Some protein surfaces ask a binder to satisfy two kinds of chemistry at once, and this one does. The target is a DUF6985 domain-containing protein from Bacteroidota. Its site mixes aromatic residues (Phe17, Phe133, Phe136, Tyr138, Trp154) with charges of both signs (Arg16, Lys125 and Lys144 against Asp130, Asp132, Glu149 and Glu150). Which binder side chains belong beside which patch?

The binder is a nanobody, which reaches its target mainly through three loops, CDR1, CDR2 and CDR3. Each step below tries one or more substitutions on the working design, meaning the best design so far. All structures and binding outcomes here come from a structure prediction model; none was measured.

Target sequence: MTKEEIISKGIFIEDRFNVNYSEFKIELYLDFFRTNNEILFSNLTSLDSEPQMTVLTEIVNELISFDKKNEEWIKDKSWEHFKICVKNTSYGMVDDDGFENEKEANIAHFKIYNKEDSYNALKLKLIMVDLDFTEFRYINLIFKCPWDEEHGIWIGVKNGILESVN

Starting nanobody sequence: QVQLVESGGGLVQPGGSLRLSCAASGFPFGFFRLSWVRQAPGEGFEWVSSINFNGRTQDGDSAKGRFTTSRDDAKNTLYLQMSNLQPEDTGVYYCATRYYDVDLGFKYSWGQGTQVTVSS

In silico complex, binder last:
């Protein structure tokens, strides 16, 4: 997509707490996620800011181009997050005293036995981008997941490479 | 649950300094912009400053040249270093954030505030 196409599809929102900044929100169908997705760009100074609009355009086109490599990284991280949560969290699924029983009961409750299962349980809720960074692309993917209802899972992608998970 | 707890306020003389802290919990602190907002007696809220997750700050007119905002993501703590305080800086200082809840969408959270009084 061109910058002009992106601007035409989005909404400019003034920040109530900081008059020098705005947000830009766009909803796009992304083939990778097979749905319309909300993308929020924060800390925009103006639609005429060449550094910010350049990186915004690059991020939109990166999201459109997401492929199997990106899918495998998300799968790996969702599985890693799930394993940590079920090991370390009491969900109240076991009436037994054994630690292995609680972990096994949690896995059976969620019915998540491998990374494919963990990935298929994710629901993308928001894509967040902070335009204070113009030297590189940084994308926050925010998923709802069954095993962490309060926070979901947050995946940071820097220049197309997975950087962080919450 | 999200919590923001301010501290470090007090009574100072004009020209004095204070450092405010805001302890945060219940949300992924390192992903969000944080702000300082103040309210003088009988007045509305005034934006003081904001800091993004990368440490870049934006200052309101009242803060420029006198206040420094910082964050420590390892301690989930926001700071406001205030210098050259004047009686006009008297008020309750709040830390605030907009965070994203995966079920409810965007939510705003504010602390209880900490009192700053600048008086001779």
């Amino acid at each position: 997509m061109t910058k002009e196409e992106i601007i035409s599809k989005g909404i400019f929102i003034e920040d109530r707490f900081n008059v020098n900044y705005s947000e830009f929100k766009i909803e796009l169908y992304l083939d990778f996620f097979r749905t319309n997705n909300e993308i929020l760009f924060s800390n925009l100074t103006s639609l005429d800011s060449e550094p910010q609009m350049t990186v915004l355009t690059e991020i939109v086109n990166e999201l459109i181009s997401f492929d199997k490599k990106n899918e495998e990284w998300i799968k790996d991280k969702s599985w890693e997050h799930f394993k940590i949560c079920v090991k370390n969290t009491s969900y109240g699924m076991v009436d037994d005293d054994g630690f292995e029983n609680e972990k096994e009961a949690n896995i059976a409750h969620f019915k998540i036995y491998n990374k494919e299962d963990s990935y298929n349980a994710l629901k993308l809720k928001l894509i967040m981008v902070d335009l204070d960074f113009t030297e590189f692309r940084y994308i926050n993917l925010i998923f709802k997941c069954p095993w962490d209802e309060e926070h979901g899972i947050w995946i940071g992608v820097k220049n197309g490479i997975l950087e962080s998970v919450n | 649950q999200v919590q923001l707890v301010e501290s470090g306020g007090g009574l100072v003389q004009p020209g004095g300094s204070l450092r405010l802290s805001c302890a945060a919990s219940g949300f992924p602190f390192g992903f969000f912009r944080l702000s300082w907002v103040r309210q003088a007696p009988g007045e509305g809220f005034e934006w003081v400053s904001s800091i993004n997750f990368n440490g870049r700050t934006q200052d309101g007119d009242s803060a420029k040249g006198r206040f420094t905002t910082s964050r420590d993501d390892a301690k989930n703590t926001l700071y406001l270093q205030m210098s050259n305080l004047q009686p006009e800086d008297t008020g309750v200082y709040y830390c605030a954030t907009r965070y994203y809840d995966v079920d409810l969408g965007f939510k705003y959270s504010w602390g209880q505030g900490t009192q700053v009084t600048v008086s001779s």

## Step 1: Asp103Asn and Tyr108Glu

Both positions lie in CDR3. One substitution removes a negative charge and the other adds one in place of an aromatic ring. Does the exchange help?

Result: Predicted binding is improved, and both substitutions enter the working design. Asp103 formed a salt bridge with target Lys144; Asn103 instead hydrogen-bonds to Lys144 and to the backbone of target Glu149. Tyr108 packed on target Phe17, whereas Glu108 touches Phe17 and adds a salt bridge with target Arg16. That new pairing of opposite charges probably helps, though the two changes are not separated.

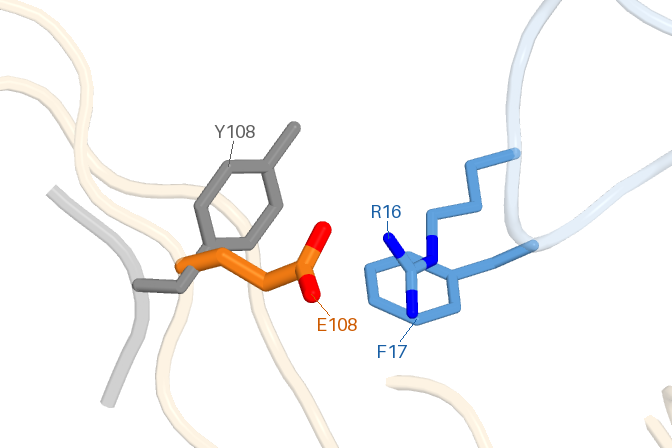
Close-up of Tyr108Glu, with the old side chain in gray, the new one in orange, and target residues Arg16 and Phe17 in blue. In every panel, a dashed line is a polar contact in that particular model; the text follows the consensus of the predictions, so the two can differ.

## Step 2: Val102Asp and Glu108Leu

Still in CDR3, a small nonpolar residue becomes acidic while the new acid at 108 becomes nonpolar. Can the loop accept this swap?

Result: The pair ranks far lower, so the working design stays as it is. Val102 had packed on target His151 and Gly152, and Glu108 had paired with target Arg16. With the substitutions, the model finds no reliable placement for either residue. Losing the charge partner for Arg16 may contribute, but the two effects cannot be divided.

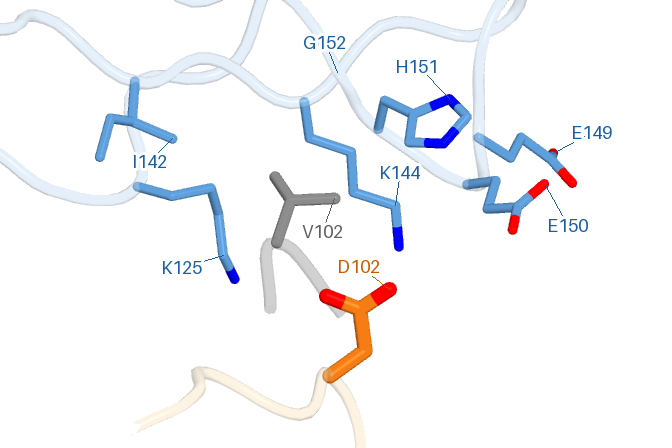
Close-up of Val102Asp laid onto the earlier design's pose, with target residues Lys125, Ile142, Lys144, Glu149, Glu150, His151 and Gly152.

## Step 3: Pro28Leu, Asn52Ser and Asn54Phe

Here CDR1 gains a flexible nonpolar side chain at 28, while CDR2 gets a smaller polar residue at 52 and an aromatic ring at 54. Is more nonpolar surface useful?

Result: This trio is favored by the calculation and joins the working design. Leu28 now packs on target His151 and Trp154, where Pro28 had no steady contact. Phe54 reaches target Phe133, Phe136 and Tyr138; Asn54 reached only Phe133. Ser52 gives up hydrogen bonds to target Asn43 and Asp132, keeping only faint contact with Asp130 and Asp132. The added nonpolar contact likely outweighs that loss, but no single substitution can claim the gain.

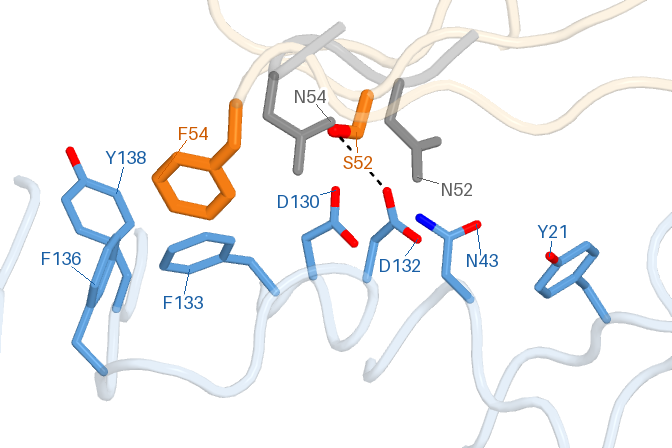
Close-up of Asn52Ser and Asn54Phe, with target residues Tyr21, Asn43, Asp130, Asp132, Phe133, Phe136 and Tyr138.

## Step 4: Arg33Asn, Asn103Arg and Glu108Tyr

A positive charge leaves CDR1 at 33 and another arrives in CDR3 at 103, while 108 returns to tyrosine. Does moving the charge pay?

Result: Together, these substitutions are expected to reduce affinity, and none is kept. Arg33 had a salt bridge with target Asp15 and a hydrogen bond to target Asn43; Asn33 hydrogen-bonds to target Asp130 instead. Arg103 packs on target Glu149 but loses both hydrogen bonds made by Asn103. Tyr108 still packs on target Arg16 and Phe17, without the salt bridge. The lost polar pairings are a plausible cause, shared among three positions.

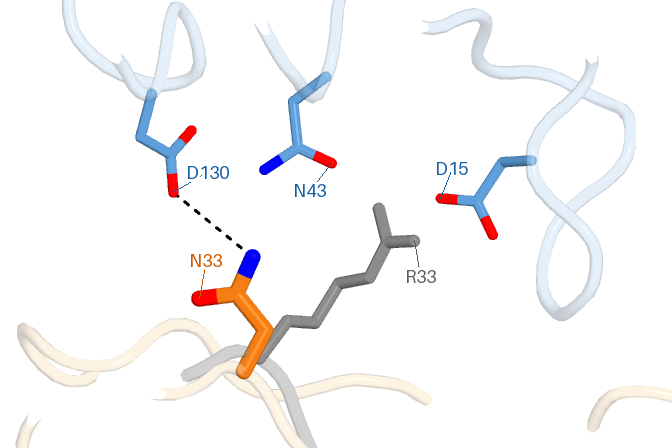
Close-up of Arg33Asn, with target residues Asp15, Asn43 and Asp130.

## Step 5: Phe32His

This single substitution in CDR1 trades a nonpolar aromatic ring for a more polar one. Does the site notice?

Result: Predicted binding is improved, and His32 is carried forward. Both Phe32 and His32 pack on target Trp154, so an aromatic contact survives. Leu28 also gains contact with target Asn166. These small differences don't fully explain the gain.

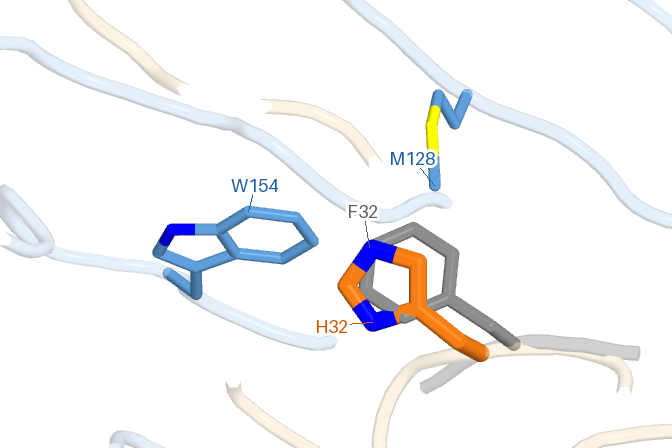
Close-up of Phe32His, with target residues Met128 and Trp154.

## Step 6: Phe53Met

In CDR2, a rigid aromatic ring gives way to a flexible nonpolar chain. Is the ring needed?

Result: Predicted binding is unchanged, and the working design keeps Phe53 for now. Phe53 packs on target Asp130 and Tyr138; Met53 keeps the Tyr138 contact. Both side chains are nonpolar, which may be why the swap is tolerated.

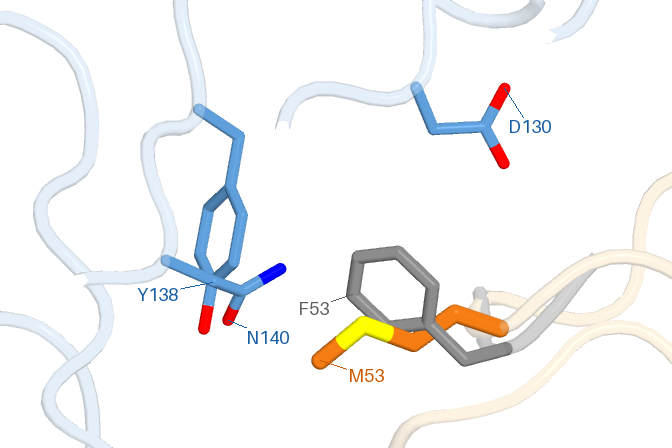
Close-up of Phe53Met, with target residues Asp130, Tyr138 and Asn140.

## Step 7: Arg33Thr, Phe53Met and Lys107Glu

Met53 returns, now with a small neutral residue at 33 in CDR1 and a reversed charge at 107 in CDR3. Does the company change the answer?

Result: The combination ranks higher and becomes the working design. Thr33 keeps the hydrogen bond to target Asn43 but drops the salt bridge with target Asp15. Met53 packs on target Tyr138, and its backbone hydrogen-bonds to target Asp130. Gln58 gains a hydrogen bond to target Tyr21. Residue 107 has no steady target contact before or after. Since Phe53Met alone made no difference, the gain seems to depend on Arg33Thr, Lys107Glu or the combination; the contacts don't settle which.

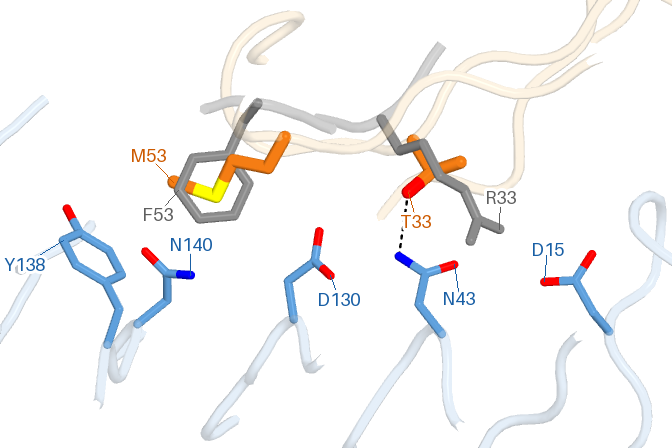
Close-up of Phe53Met and Arg33Thr, with target residues Asp15, Asn43, Asp130, Tyr138 and Asn140.

## Step 8: Leu28Lys, Phe31Leu and Thr33Leu

All three substitutions fall in CDR1: one adds charge, one removes an aromatic ring, and one replaces a polar side chain with a nonpolar one. Can the loop be rebuilt this way?

Result: The set is disfavored by the calculation, and the working design is retained. Lys28 touches the same target residues as Leu28 (His151, Trp154 and Asn166), and Leu31 still packs on target Trp154 and Asn166. The clearest change is at 33, where the hydrogen bond to target Asn43 gives way to packing on target Tyr21. That lost bond may matter, but the step doesn't isolate it.

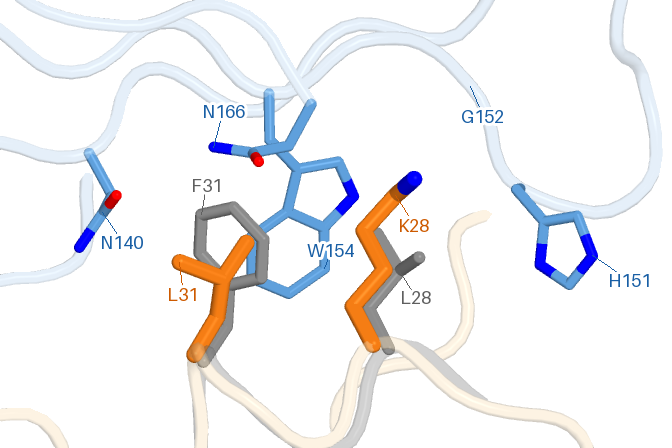
Close-up of Leu28Lys and Phe31Leu, with target residues Asn140, His151, Gly152, Trp154 and Asn166.

## Step 9: Leu28Lys and Ser52Pro

Lysine is tried again at 28 in CDR1, this time beside a rigid proline at 52 in CDR2. Does it fare differently in this pairing?

Result: Predicted binding is reduced, and neither substitution is adopted. Lys28 keeps target His151 and Trp154 but loses Asn166. Pro52 packs on target Asn43 and Asp132, yet the hydrogen bond from Ser52 to Asp132 is gone. Proline's side chain cannot replace that bond, a likely part of the cost.

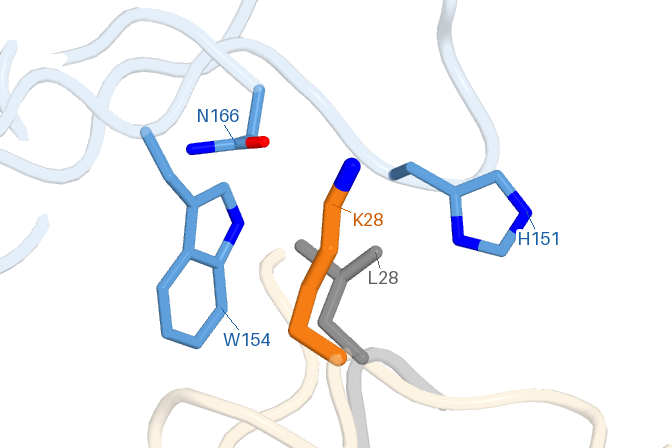
Close-up of Leu28Lys, with target residues His151, Trp154 and Asn166.

## Step 10: Arg56Lys, Asn103His and Glu108Ser

Position 56 in CDR2 keeps its positive charge in a different side chain, while two polar CDR3 residues change size and character. Are near relatives good enough?

Result: This trio ranks lower, leaving the working design unaltered. Lys56 keeps the hydrogen bond to the backbone of target Asp132 but loses packing on target Phe133. His103 still bonds to the backbone of target Glu149, but only packs on target Lys144. Ser108 hydrogen-bonds to target Arg16 without a salt bridge. Being neutral, serine probably answers Arg16 less well than glutamate, though three changes share the result.

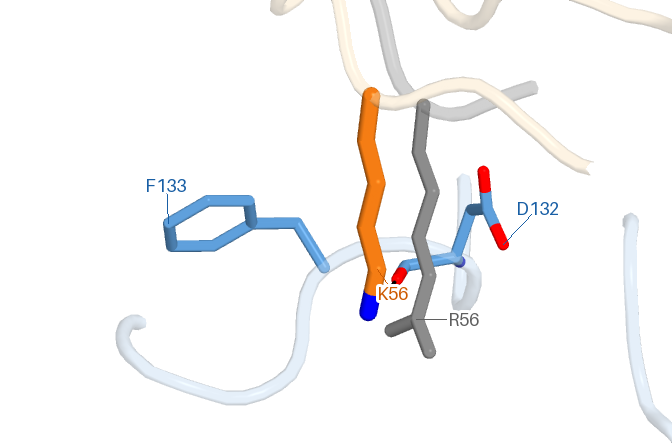
Close-up of Arg56Lys, with target residues Asp132 and Phe133.

## Step 11: Phe54Leu, Arg56Thr and Tyr100Asp

Two CDR2 side chains shrink, and a CDR3 aromatic becomes an acid. How much does the site depend on them?

Result: Together they are expected to reduce affinity greatly, and all are set aside. Tyr100 packs on target Lys125, Leu126, Ile142 and Trp154; Phe54 packs on target Phe133, Phe136 and Tyr138. None of the three replacements is placed reliably. A charged aspartate is probably a poor substitute on the largely nonpolar patch around 100, but the loss cannot be assigned to it alone.

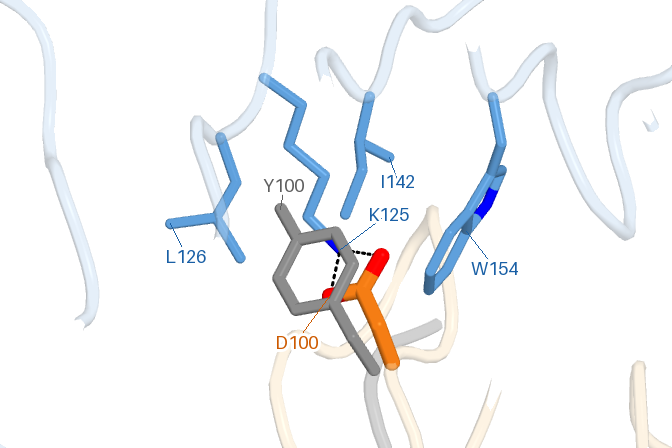
Close-up of Tyr100Asp, with target residues Lys125, Leu126, Ile142 and Trp154.

## Step 12: Val102Asn

Only one CDR3 side chain changes, from nonpolar to polar at similar size. Does polarity matter here?

Result: Asn102 ranks lower than Val102, so valine stays. Val102 packs on target His151 and Gly152; Asn102 keeps His151, loses Gly152 and touches target Lys144. With nothing else altered, the result suggests that a nonpolar side chain suits this spot better than an uncharged polar one.

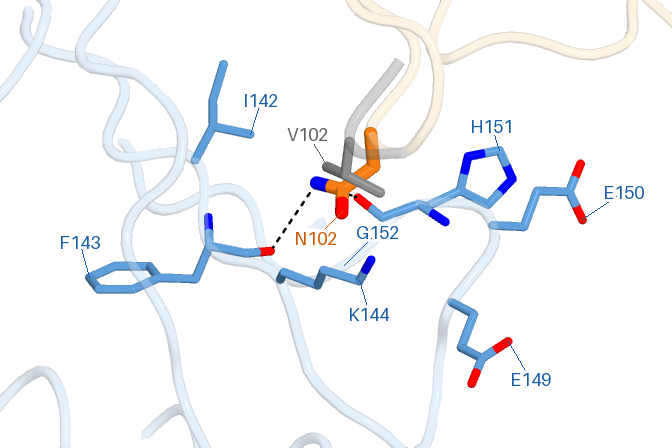
Close-up of Val102Asn, with target residues Ile142, Phe143, Lys144, Glu149, Glu150, His151 and Gly152.

## Step 13: Leu28Ala, Phe31Leu and Tyr100Leu

Three contact residues, two in CDR1 and one in CDR3, stay nonpolar but lose size or aromaticity. Is being nonpolar enough?

Result: The trio is strongly disfavored by the calculation, and nothing is carried forward. Ala28 loses all steady target contact. Leu31 still packs on target Trp154 and Asn166. Leu100 gives up target Lys125 and gains Met128, while keeping Leu126, Ile142 and Trp154. Alanine's short side chain likely contributes, without accounting for the whole drop.

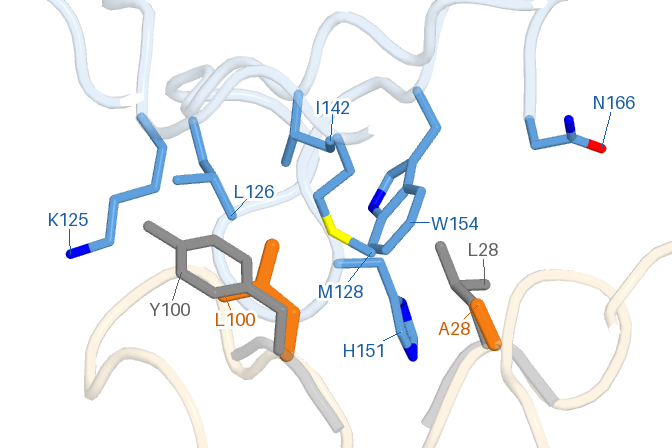
Close-up of Tyr100Leu and Leu28Ala, with target residues Lys125, Leu126, Met128, Ile142, His151, Trp154 and Asn166.

## Step 14: Leu28His and Val102Tyr

Now CDR1 receives a polar ring and CDR3 a much larger aromatic one. Do more contacts mean a better design?

Result: Predicted binding is greatly reduced, and the working design stands. His28 hydrogen-bonds to target Trp154 and the backbone of target His151, while Tyr102 touches six target residues, from Lys125 to Gly152. Elsewhere, Ser35 and Trp47 lose packing on target Phe17, and Gln58 loses its bond to target Tyr21. Tyrosine's bulk may disturb the fit, since local gains come with losses farther away.

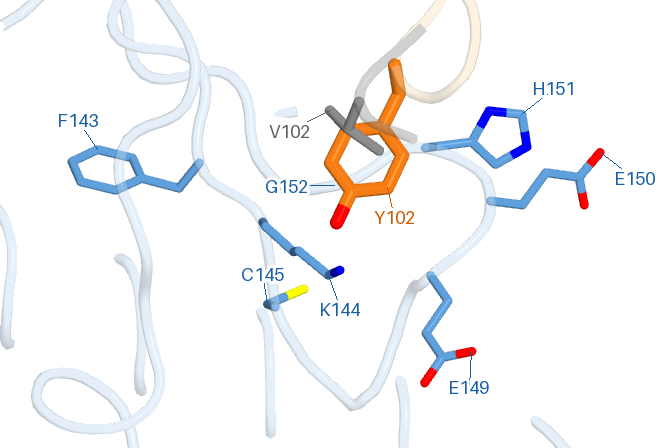
Close-up of Val102Tyr, with target residues Phe143, Lys144, Cys145, Glu149, Glu150, His151 and Gly152.

## Step 15: Gly26Arg, Ser50Thr and Thr97Ser

These positions, one in each CDR, sit at the margins of the interface. Can a large positive residue at 26 and two subtle changes add anything?

Result: The set ranks far lower and is not kept. Arg26 does form a salt bridge with target Glu150. However, Leu28 loses target Trp154 and Asn166, and His32 loses Trp154. The bulk of arginine may displace its CDR1 neighbors, but the other two substitutions also lose their slight target contacts.

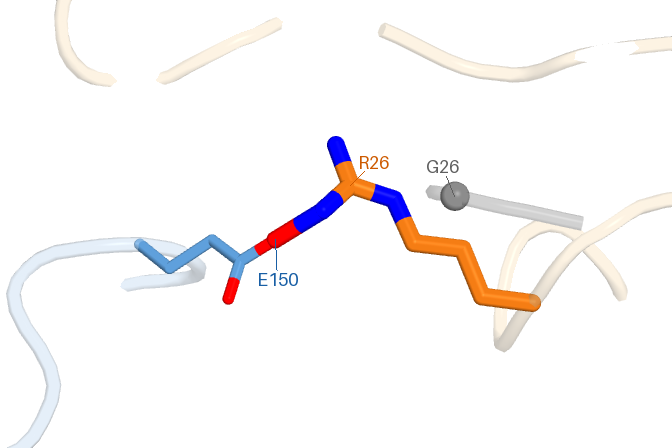
Close-up of Gly26Arg, with the old binder laid onto the new pose and target residue Glu150 drawn.

## Step 16: Gly55Lys

The smallest residue in CDR2 is replaced by a long, positively charged one. Will it find a partner?

Result: Predicted binding is unchanged, and Gly55 remains. Glycine had only a slight contact with target Phe133, and Lys55 makes no steady contact. With so little at stake in either form, a neutral outcome is unsurprising.

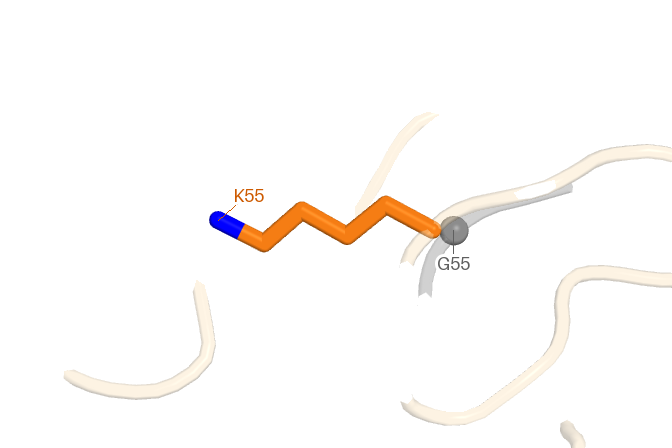
Close-up of Gly55Lys, where no target residue is close enough to be drawn.

## Step 17: Arg56Tyr

A charged CDR2 side chain becomes an aromatic one. Is the charge essential?

Result: The two versions rank about equally, so Arg56 stays. Tyr56 loses the hydrogen bond to the backbone of target Asp132 but still packs on Asp132 and Phe133. Its ring may compensate through contact with Phe133.

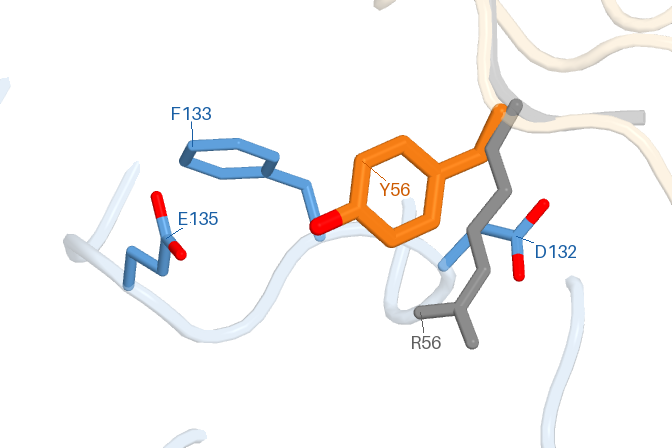
Close-up of Arg56Tyr, with target residues Asp132, Phe133 and Glu135.

## Step 18: Arg98Ser

In CDR3, a long positive side chain becomes a short neutral one. What is its charge worth?

Result: The calculation shows no meaningful change, and Arg98 is retained. Its salt bridge with target Glu23 disappears, leaving Ser98 only a slight contact with target Phe17. This salt bridge therefore seems to add little to the predicted binding.

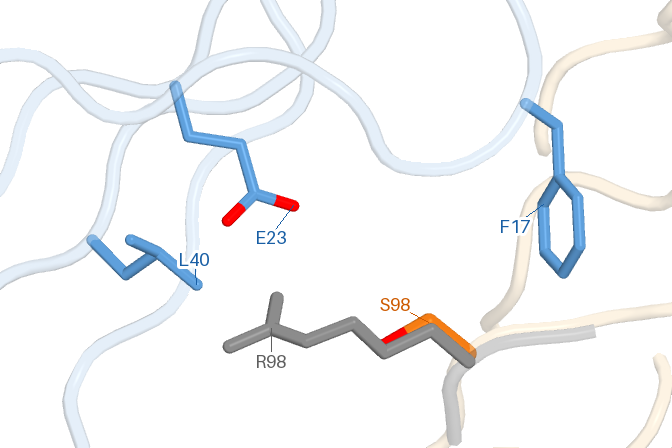
Close-up of Arg98Ser, with target residues Phe17, Glu23 and Leu40.

## What this target wants from a binder

The best design overall is the one reached in Step 7, which ranks far higher than the start and has a confidently predicted interface. It carries Pro28Leu, Phe32His, Arg33Thr, Asn52Ser, Phe53Met, Asn54Phe, Asp103Asn, Lys107Glu and Tyr108Glu.

Final nanobody sequence: QVQLVESGGGLVQPGGSLRLSCAASGFLFGFHTLSWVRQAPGEGFEWVSSISMFGRTQDGDSAKGRFTTSRDDAKNTLYLQMSNLQPEDTGVYYCATRYYDVNLGFEESWGQGTQVTVSS

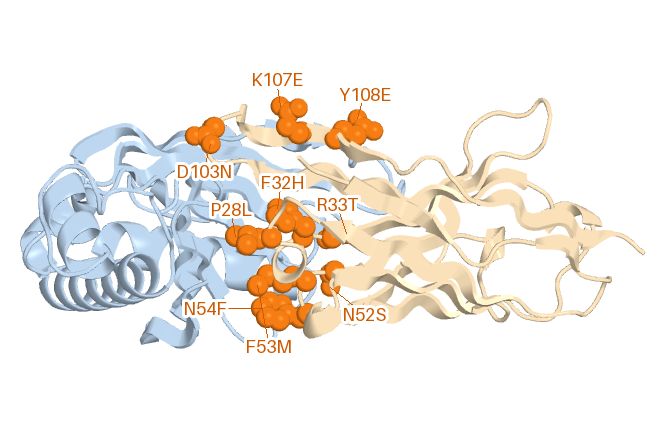
The whole final complex, with the target in pale blue, the binder in pale orange, and side chains that differ from the start as orange spheres.

The predictions favor nonpolar or aromatic side chains over the target's greasy patches: leucine at 28, phenylalanine at 54 and tyrosine at 100. Every replacement tried for these three ranks lower, though always alongside other changes. At 102, valine is preferred; asparagine alone is worse, and the sets containing aspartate or tyrosine are much worse. Histidine at 32 is better than phenylalanine in a direct comparison, for reasons the contacts leave open.

Polar side chains belong where they have partners. Glutamate at 108 suits target Arg16, and asparagine at 103 serves target Lys144 and Glu149, although neither was tested alone. Threonine at 33 and serine at 52 are also part of the best design, with their separate contributions unresolved.

Some positions are forgiving: 53 accepts phenylalanine or methionine, 55 glycine or lysine, 56 arginine or tyrosine, and 98 arginine or serine. What the predictions caution against is judging a substitution by its new contacts alone. A fresh salt bridge at 26 and a wider contact at 102 both appear in designs that lose contacts elsewhere and rank far lower.